# Reshaping an antibody interface with an Acetobacter DUF3850 protein

The target was a DUF3850 domain-containing protein from Acetobacter: MEHPSRREGVRHKLKIKPSYFAALKRGEKTCEIRLNDRDYRVGDVLDFAPIRDDGTYTGEVATYGVSHVLKDFEGLAEGYVALSLR

The starting binder was an antibody Fv: VH: QVQLVQSGGGVVQPRRSLRLSCAASGFTLSKTALHWVRQAPGKGLEWVAVINWVWDVIYYADSVKGRFTVSRDNSKNTLYLQMNSLRAEDTSVYYCARGRYIFRIGGHVDSFFETWGQGTLVTVSS VL: QPVLTQPPSASGSPGQRVTISCSGSSSKIGLIRINWYQQLPGTAPKLLIYSNNKRPSGVPDRFSGSKSGTSASLAISGLQSEDEAVYYCAASENSDSDYIVFGGGTKLTVL

The two are predicted to dock like this:
């Protein structure tokens, strides 16, 4: 299967808990920790869509840029990255 | 009660077209990810396509890319698979399936198919 | 892309316990949750286990799932003739991916 958009300026479509989404929108949440199975890089864009426990989307979307990637850090579990959002 | 009821299918000659339907009840089609999965006779499951409404993004397996098109009719709460330029290797039972999700600690989402349609046989033969 | 490998067949007698393995080829599979589907002859697949070890409502507790590293197992205790089916493991390609990868399936025969 082909995975588009895995290079410079890649747009990632991510699901998020509605409570975390609300915190993003309020400017309270500015960091995202994720398994780096998508090879996140500075300049990538994250499109978040909140999804309820029953698998339905709220219909909202918010977009944030990746300004920094922290990886291979002792305080992170193996394979995880911390993404700074702008 | 969540249900996916399939229709369409049948015997069709190579290079012809066929449209499969998958009607949803008990949930809003326009708010969920829906998949097509197929199974050739005597073979395993093969993922075919997914449509995710929020992003207007549709992904296809390489084996059908350019020949198959997924679409929807929100007024009928129905998903479609338009199959063009059919080949013998497209002979399969076609299933539609509703993607469901569970959040993991740390916000990640695991996906699975909780609800499946009953399947529709497509036979492509001369 | 992760590849999920299952033995093509398994067998057991009524009342016995059988296990069906599912091995991932990618180092990432150790972090991705495994689902199991049961396909009875002539029917659509049915969700049996999700998120490695959770049972949906209506699935008997004699079905159980486990995962260690990149290897997952489905266990069926108290084997019954109606358990004769093909069992598929499945996982998301990546976290948050809508794309699902299936194992090749294991045909369980009840002797």
């Amino acid at each position: 299967m082909e995975h588009p958009s895995r290079r410079e300026g890649v747009r990632h479509k991510l699901k998020i808990k509605p409570s975390y989404f609300a915190a993003l929108k309020r400017g309270e949440k500015t960091c995202e920790i994720r398994l780096n199975d998508r090879d996140y890089r500075v300049g990538d864009v994250l499109d978040f869509a909140p999804i309820r426990d029953d698998g339905t989307y709220t219909g909202e979307v918010a977009t944030y840029g990746v300004s920094h990637v922290l990886k291979d850090f002792e305080g992170l579990a193996e394979g995880y990255v911390a993404l700074s959002l702008r | 009660q969540v249900q996916l009821v399939q229709s369409g299918g049948g015997v069709v000659q190579p290079r012809r077209s066929l449209r499969l339907s998958c009607a949803a009840s008990g949930f809003t089609l326009s708010k969920t990810a829906l998949h097509w999965v197929r199974q050739a006779p005597g073979k395993g499951l093969e993922w075919v396509a997914v449509i995710n409404w929020v992003w207007d993004v549709i992904y296809y397996a390489d084996s059908v890319k350019g020949r198959f098109t997924v679409s929807r009719d929100n007024s009928k709460n129905t998903l479609y698979l338009q199959m063009n330029s059919l080949r013998a290797e497209d002979t399969s039972v076609y299933y539609c399936a509703r993607g469901r999700y569970i959040f993991r600690i740390g916000g990640h989402v695991d996906s699975f198919f909780e609800t499946w349609g009953q399947g529709t046989l497509v036979t492509v033969s001369s | 892309q992760p590849v999920l490998t299952q033995p093509p067949s398994a067998s057991g007698s009524p009342g016995q316990r059988v296990t069906i393995s599912c091995s991932g080829s990618s180092s990432k599979i150790g972090l991705i949750r495994i689902n199991w589907y049961q396909q009875l002859p002539g029917t659509a697949p049915k969700l049996l286990i999700y998120s490695n070890n959770k049972r949906p409502s209506g699935v008997p507790d004699r079905f159980s799932g486990s995962k260690s590293g990149t290897s997952a197992s489905l266990a069926i205790s108290g084997l019954q003739s109606e358990d004769e089916a093909v069992y598929y493991c499945a996982a998301s390609e990546n976290s948050d991916s809508d794309y699902i990868v299936f194992g090749g399936g294991t045909k369980l025969t009840v002797l």

Binder residues carry the prefix H: for the heavy chain or L: for the light chain, and unprefixed residues belong to the target. Numbering is sequential along each chain, not by an antibody scheme.

The site spanned several strands and their neighboring loops. Ala49, Ile51 and Tyr57 offered nonpolar surface to the heavy chain, while Arg34, Asp37 and Arg38 presented charged groups to CDR-L3. Both chains reached Lys15 and Leu35.

Every structure and outcome here was computed, and none was measured. Each variant was built on, and compared with, the best design up to that point, called the parent sequence.

## 1. H:Asn52 to Ser

In CDR-H2, H:Asn52 hydrogen-bonded to Tyr57 and rested against it. Binding was evaluated for serine here, which was predicted neither to help nor to hurt.

Serine kept the hydrogen bond but lost the packing, while neighboring H:Trp53 came against Tyr57. A small polar side chain seemed sufficient. The parent sequence was retained.

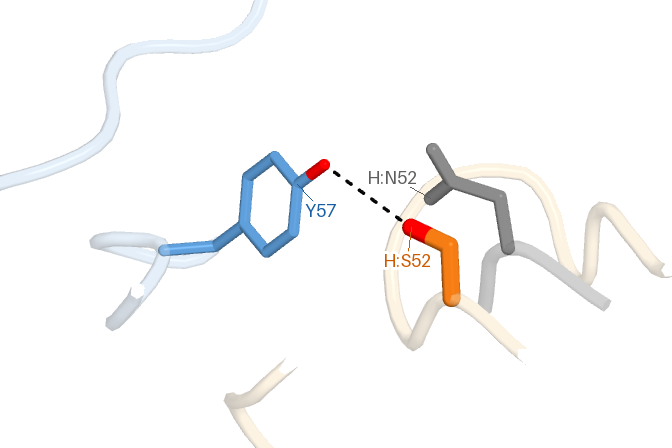
H:Asn52 to Ser is shown with the old side chain in gray, the new one in orange and target Tyr57 in blue. These views use one predicted model apiece and draw its polar contacts as dashes; the text goes by what most predictions agree on, which may be fewer bonds.

## 2. H:Trp53 to Pro

H:Trp53, despite its size, had no lasting contact with the target. With proline in its place, the binder was predicted to bind more tightly.

Proline lay against Tyr57 and H:Thr32 reached Thr56, although H:Asn52 lost its packing and H:Arg100 its hydrogen bond to the Asp54 backbone. Removing a bulky ring or restricting the backbone may have helped the loop settle. The change was carried forward.

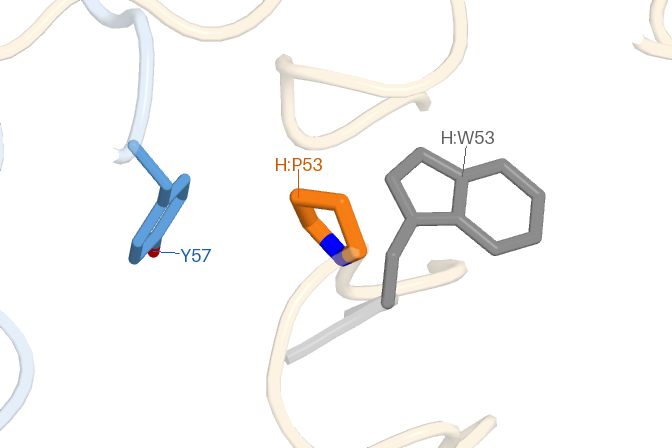
H:Trp53 to Pro is shown beside target Tyr57.

## 3. H:Lys31 to Arg, H:Pro53 to Arg and H:Tyr101 to Phe

H:Lys31 touched Thr56 and shared a backbone hydrogen bond with Tyr57. H:Pro53 also met Tyr57, and H:Tyr101 in CDR-H3 lay against Lys15 and Ile51. Together, the changes made the modelled binder bind worse.

H:Arg31 kept the backbone bond but sat near the like charge of Arg52, and H:Arg53 found no steady partner. H:Phe101 kept the tyrosine's contacts and added Gly55 and Tyr57. Repulsion may have contributed, but no change was isolated, and none was kept.

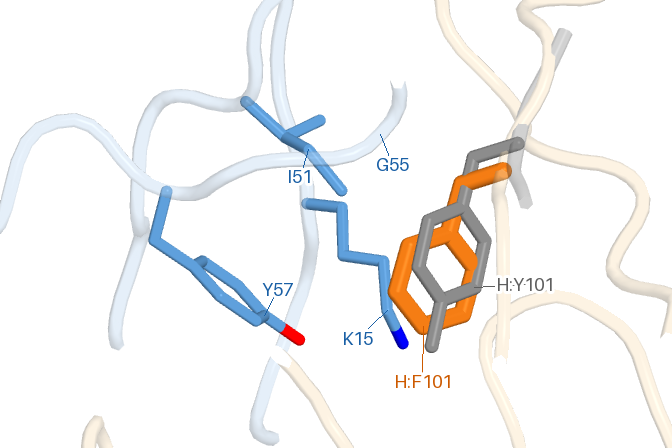
H:Tyr101 to Phe is shown among target Lys15, Ile51, Gly55 and Tyr57.

## 4. H:Tyr59 to Ser, H:Val109 to Phe and L:Asp96 to His

H:Tyr59 grazed Lys13, and H:Val109 leaned on Lys15. In CDR-L3, L:Asp96 touched Leu14, hydrogen-bonded with Lys15 and formed a salt bridge with Arg34. What these changes produced was weaker predicted binding.

H:Ser59 made no steady contact, while H:Phe109 extended to Ile16 and Ile51. L:His96 met Lys13 and hydrogen-bonded to Arg38, but the aspartate's interactions were gone. Losing an acid beside basic residues was a plausible cost, though the other changes could also have mattered. The parent sequence stood.

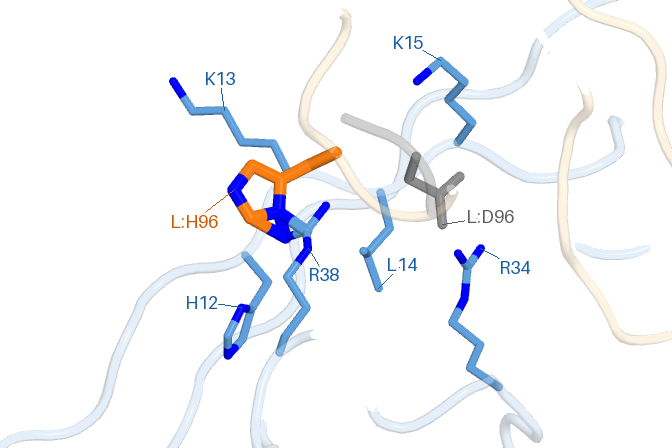
L:Asp96 to His is shown with target residues including Lys13, Lys15, Arg34 and Arg38.

## 5. H:Val54 to Ile, H:Trp55 to Gly and L:Lys28 to Asn

H:Val54 touched Tyr57, H:Trp55 covered Lys13, Asp47 and Ala49, and L:Lys28 brushed Asp37. Considered together, the changes tended to worsen computed binding.

H:Ile54 added Ala49 and L:Asn28 stayed peripheral, but H:Gly55 only skimmed Lys13. CDR-L3 also rearranged its contacts with Arg38. Glycine has no side chain to cover the strands, which probably contributed to the loss. The variant was set aside.

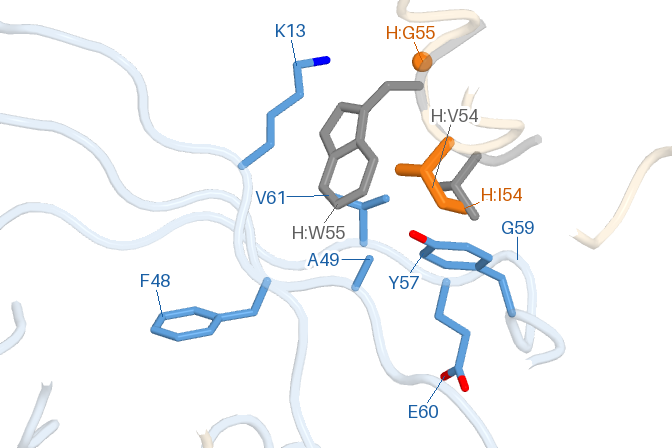
H:Val54 to Ile and H:Trp55 to Gly are shown with target residues including Lys13, Ala49, Tyr57 and Val61.

## 6. H:Lys31 to Trp, H:Trp55 to Tyr and H:Tyr101 to Val

H:Lys31 met Thr56 and Tyr57, H:Trp55 spanned Lys13, Asp47 and Ala49, and H:Tyr101 touched Lys15 and Ile51. When the changes were applied, predicted binding stayed about flat.

H:Trp31 lay along Tyr57 and Gly59. H:Tyr55 preserved the aromatic cover and hydrogen-bonded to the backbones of Leu14, Asp47 and Ala49. H:Val101 left Lys15 but kept Ile51 and gained a backbone bond with Asp53. Gains and losses may have cancelled, and the parent sequence remained.

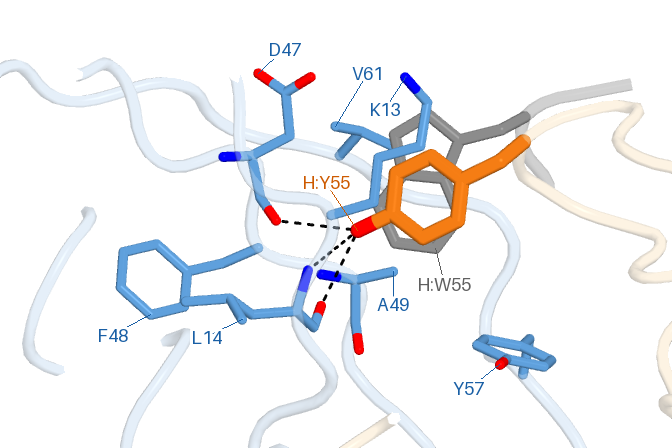
H:Trp55 to Tyr is shown with target residues including Lys13, Leu14, Asp47 and Ala49.

## 7. H:Asn52 to Lys, H:Tyr101 to Thr and L:Asp98 to Ile

H:Asn52 hydrogen-bonded to Tyr57, H:Tyr101 rested on Lys15 and Ile51, and L:Asp98 formed a salt bridge with Lys15. Binding was evaluated for the combination, which was predicted to hurt it greatly.

No reliable bound arrangement emerged, so new contacts could not be assigned. Removing both an acid and a ring from around Lys15 while adding positive charge was a possible cause. The changes were dropped.

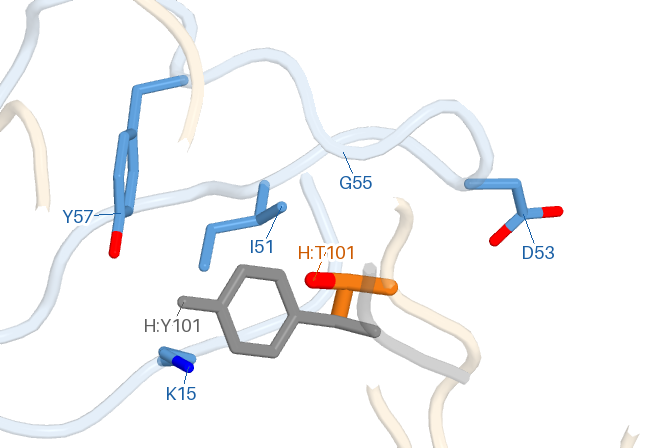
H:Tyr101 to Thr is shown with target Lys15, Ile51, Asp53, Gly55 and Tyr57.

## 8. H:Arg100 to Lys, H:Gly107 to Arg and L:Asp96 to Ala

H:Arg100 skirted the loop from Asp53 to Gly55, and H:Gly107 lightly touched Lys15 and Arg34, both of which L:Asp96 engaged through polar bonds. This variant was predicted to hold the target more loosely.

Neither H:Lys100 nor H:Arg107 made lasting contact, and L:Ala96 touched only Lys13. L:Ser95 also lost its hydrogen bonds to Asp37. As in variant 4, the missing aspartate was a likely contributor, though not an isolated one. The parent sequence was kept.

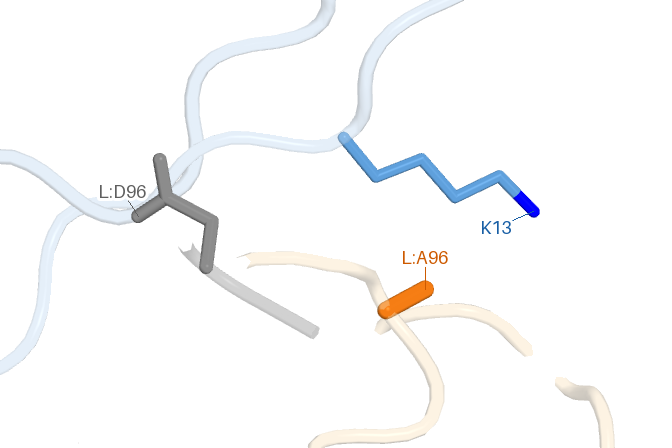
L:Asp96 to Ala is shown near target Lys13, with the old binder overlaid on the new pose.

## 9. H:Phe103 to Ile

In CDR-H3, H:Phe103 sat against Ile16, Lys17 and Ile51. Isoleucine made the modelled binder bind the target better.

It kept those partners and added Lys15. Elsewhere, H:His108 gained a hydrogen bond to Tyr80 and L:Asp96 a salt bridge with Lys15, while L:Asn94 let go of Arg38. The smaller, branched side chain may have fitted this patch more closely and let nearby residues engage. The change joined H:Pro53 in the parent sequence.

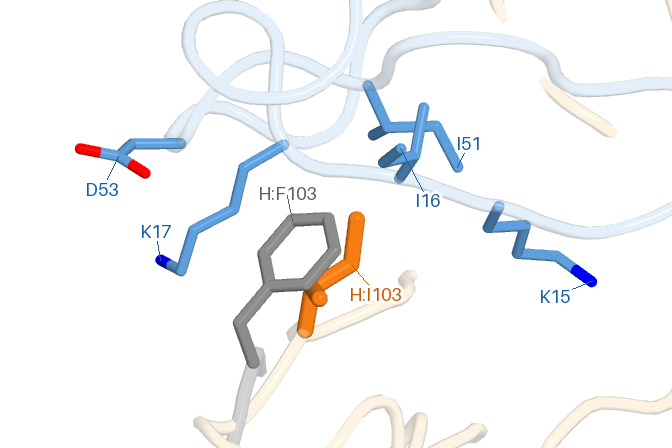
H:Phe103 to Ile is shown with target Lys15, Ile16, Lys17, Ile51 and Asp53.

## 10. H:Arg100 to Tyr

H:Arg100 now hydrogen-bonded to the Asp53 backbone and touched Asp54. What tyrosine produced was essentially unaltered predicted binding.

It made the same contacts, suggesting that a positive charge was not required even beside this acidic loop. Arginine stayed in the parent sequence.

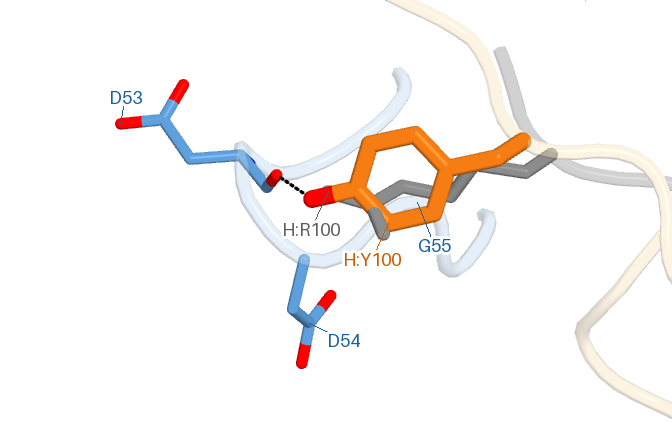
H:Arg100 to Tyr is shown beside target Asp53, Asp54 and Gly55.

## 11. H:Asn52 to Arg, H:Gly106 to Pro and H:His108 to Arg

H:Asn52 bonded to Tyr57, and H:Gly106 grazed Ile33, Arg34 and Tyr80. H:His108 rested against Leu35 and Tyr80, hydrogen-bonding to the latter. Taken together, the changes tended to worsen predicted binding.

H:Arg52 kept Tyr57 but brought positive charge close to Lys15. H:Pro106 touched Tyr20, and H:Arg108 retained the hydrogen bond without the ring's packing. Repulsion, lost packing or a stiffened loop could each have contributed. None of the changes was adopted.

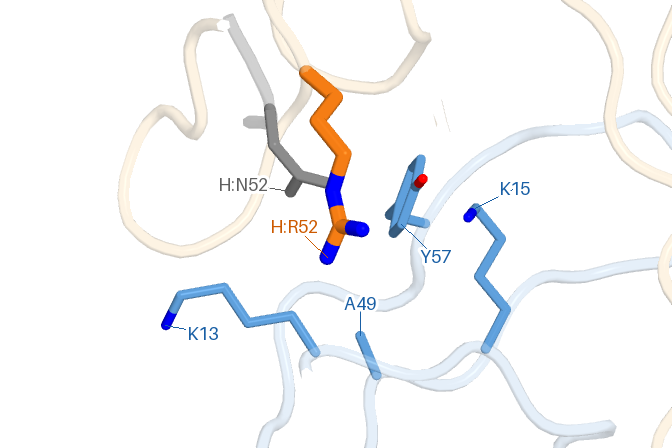
H:Asn52 to Arg is shown with target Lys13, Lys15, Ala49 and Tyr57.

## 12. H:Val109 to Tyr

H:Val109 lay against Lys15. When tyrosine was substituted, computed binding went down.

Tyrosine kept that contact and added a hydrogen bond to the Lys15 backbone. However, L:Asp96 lost its packing and salt bridge with Lys15, along with its backbone bond to Arg38. The larger side chain probably disturbed interactions worth more than the one it added. Valine was retained.

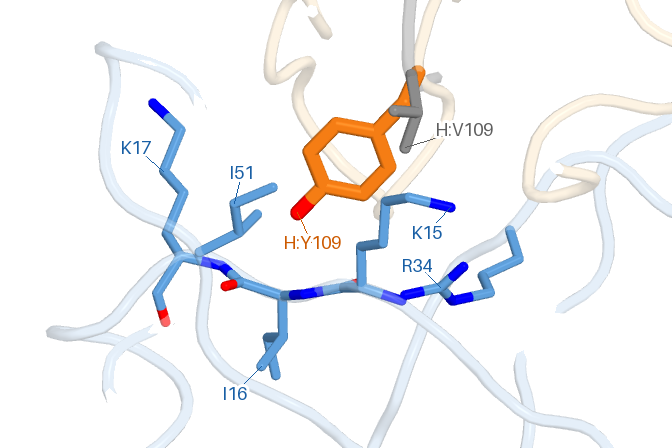
H:Val109 to Tyr is shown with target Lys15, Ile16, Lys17, Arg34 and Ile51.

## 13. H:Arg100 to Phe, H:Val109 to Leu and L:Asp98 to Trp

H:Arg100 contacted Asp53 and Asp54, while H:Val109 touched Lys15 and L:Asp98 paired with its charge. Binding was evaluated for these changes, which were predicted to hurt it severely.

The modelled complex was too uncertain to interpret. As in variant 7, the acid at L:98 had been removed, which hinted at its importance, but both variants carried other changes. The parent sequence stood.

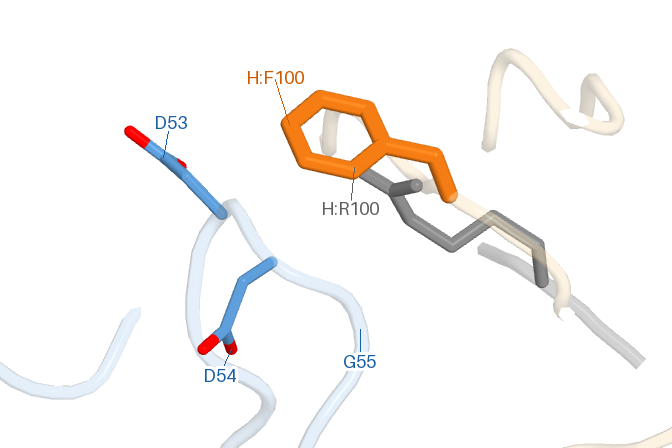
H:Arg100 to Phe is shown with target Asp53, Asp54 and Gly55.

## 14. H:Tyr101 to Met

In this parent sequence, H:Tyr101 spanned Lys15, Ile51 and Tyr57. With methionine, the binder was predicted to bind far more loosely.

Methionine reached Lys15 and Ile51 but not Tyr57. A flexible chain may have filled this space less well than a flat ring. Valine had been tolerated in variant 6, however, perhaps because its backbone bond or the accompanying changes compensated. Tyrosine was kept.

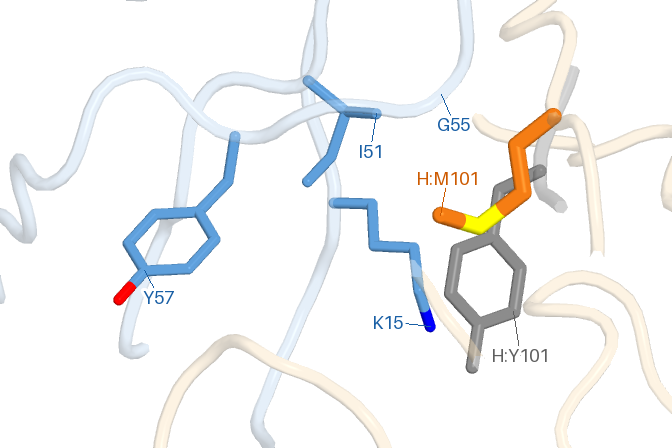
H:Tyr101 to Met is shown among target Lys15, Ile51, Gly55 and Tyr57.

## 15. H:Pro53 to Met, L:Leu31 to Tyr and L:Ser92 to Pro

H:Pro53 touched Tyr57, L:Leu31 in CDR-L1 touched Leu35, and L:Ser92 had no steady partner on the target. The changes made the binder bind better in the prediction.

L:Tyr31 stayed against Leu35, while H:Met53 and L:Pro92 made no lasting contact, so proline's contact with Tyr57 had apparently been dispensable. The contacts did not explain the gain, although broader cover of Leu35 or altered loop shape was possible. All three changes were carried forward.

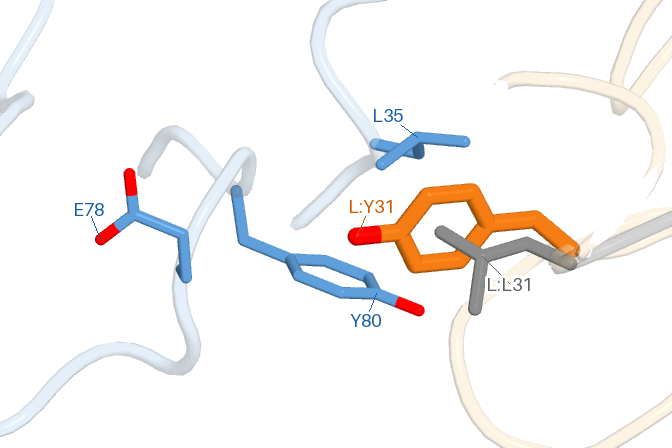
L:Leu31 to Tyr is shown with target Leu35, Glu78 and Tyr80.

## 16. H:Val109 to Leu, L:Ser95 to Tyr and L:Ser97 to Thr

H:Val109 met Lys15, L:Ser95 hydrogen-bonded to Asp37 through both backbone and side chain, and L:Ser97 brushed Lys15 and Arg38. What the changes produced was much weaker predicted binding.

H:Leu109 and L:Thr97 kept their predecessors' contacts. L:Tyr95 lay against Leu35 and Asp37 but lost the side-chain hydrogen bond. H:Gly107 also lost its backbone bond to Arg34, H:His108 left Leu35 and H:Trp55 left Phe48. The combined bulk may have displaced the loops. The variant was not kept.

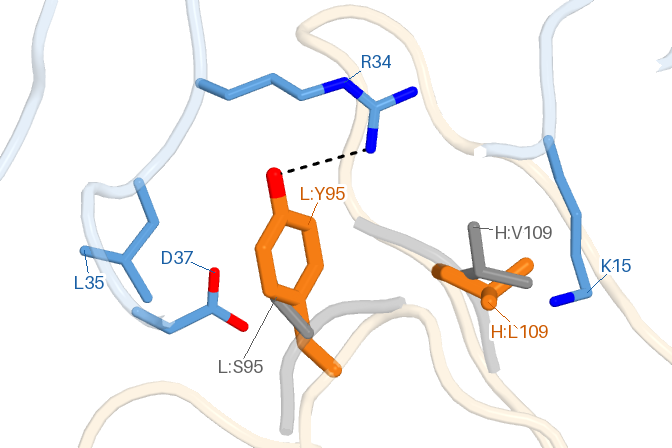
L:Ser95 to Tyr and H:Val109 to Leu are shown with target Lys15, Arg34, Leu35 and Asp37.

## The resulting design and what the predictions favored

Variant 15 was the best design overall: VH: QVQLVQSGGGVVQPRRSLRLSCAASGFTLSKTALHWVRQAPGKGLEWVAVINMVWDVIYYADSVKGRFTVSRDNSKNTLYLQMNSLRAEDTSVYYCARGRYIIRIGGHVDSFFETWGQGTLVTVSS VL: QPVLTQPPSASGSPGQRVTISCSGSSSKIGYIRINWYQQLPGTAPKLLIYSNNKRPSGVPDRFSGSKSGTSASLAISGLQSEDEAVYYCAAPENSDSDYIVFGGGTKLTVL

It differed from the start by H:Trp53 to Met, H:Phe103 to Ile, L:Leu31 to Tyr and L:Ser92 to Pro. Its predicted binding was far better than the starting binder's, and its interface was modelled with confidence.

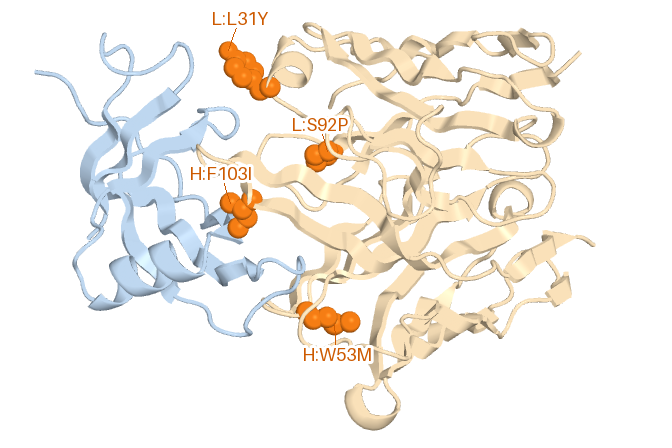
The final complex is shown with the target in pale blue, the binder in pale orange and the side chains that differ from the start as orange spheres.

The predictions favored a binder that surrounded Lys15 with acids and well-fitted nonpolar groups. L:Asp96 paired with Lys15 and Arg34, and L:Asp98 with Lys15. Every variant lacking either acid fared worse, although neither was changed alone. Single changes gave firmer evidence, favoring tyrosine over methionine at H:101, isoleucine over phenylalanine at H:103 and valine over tyrosine at H:109.

Around this center, the models supported an aromatic residue at H:55 to cover the strands and a small hydrogen-bonding residue at H:52 for Tyr57. More tentatively, they favored serine at L:95 for Asp37 and histidine at H:108 for Leu35 and Tyr80. H:100 accepted arginine or tyrosine, and improved designs carried proline or methionine at H:53.

The predictions argued against adding positive charge near Lys15, stripping the side chain from H:55, replacing the CDR-L3 acids or enlarging H:109, even when the replacement made new contacts of its own.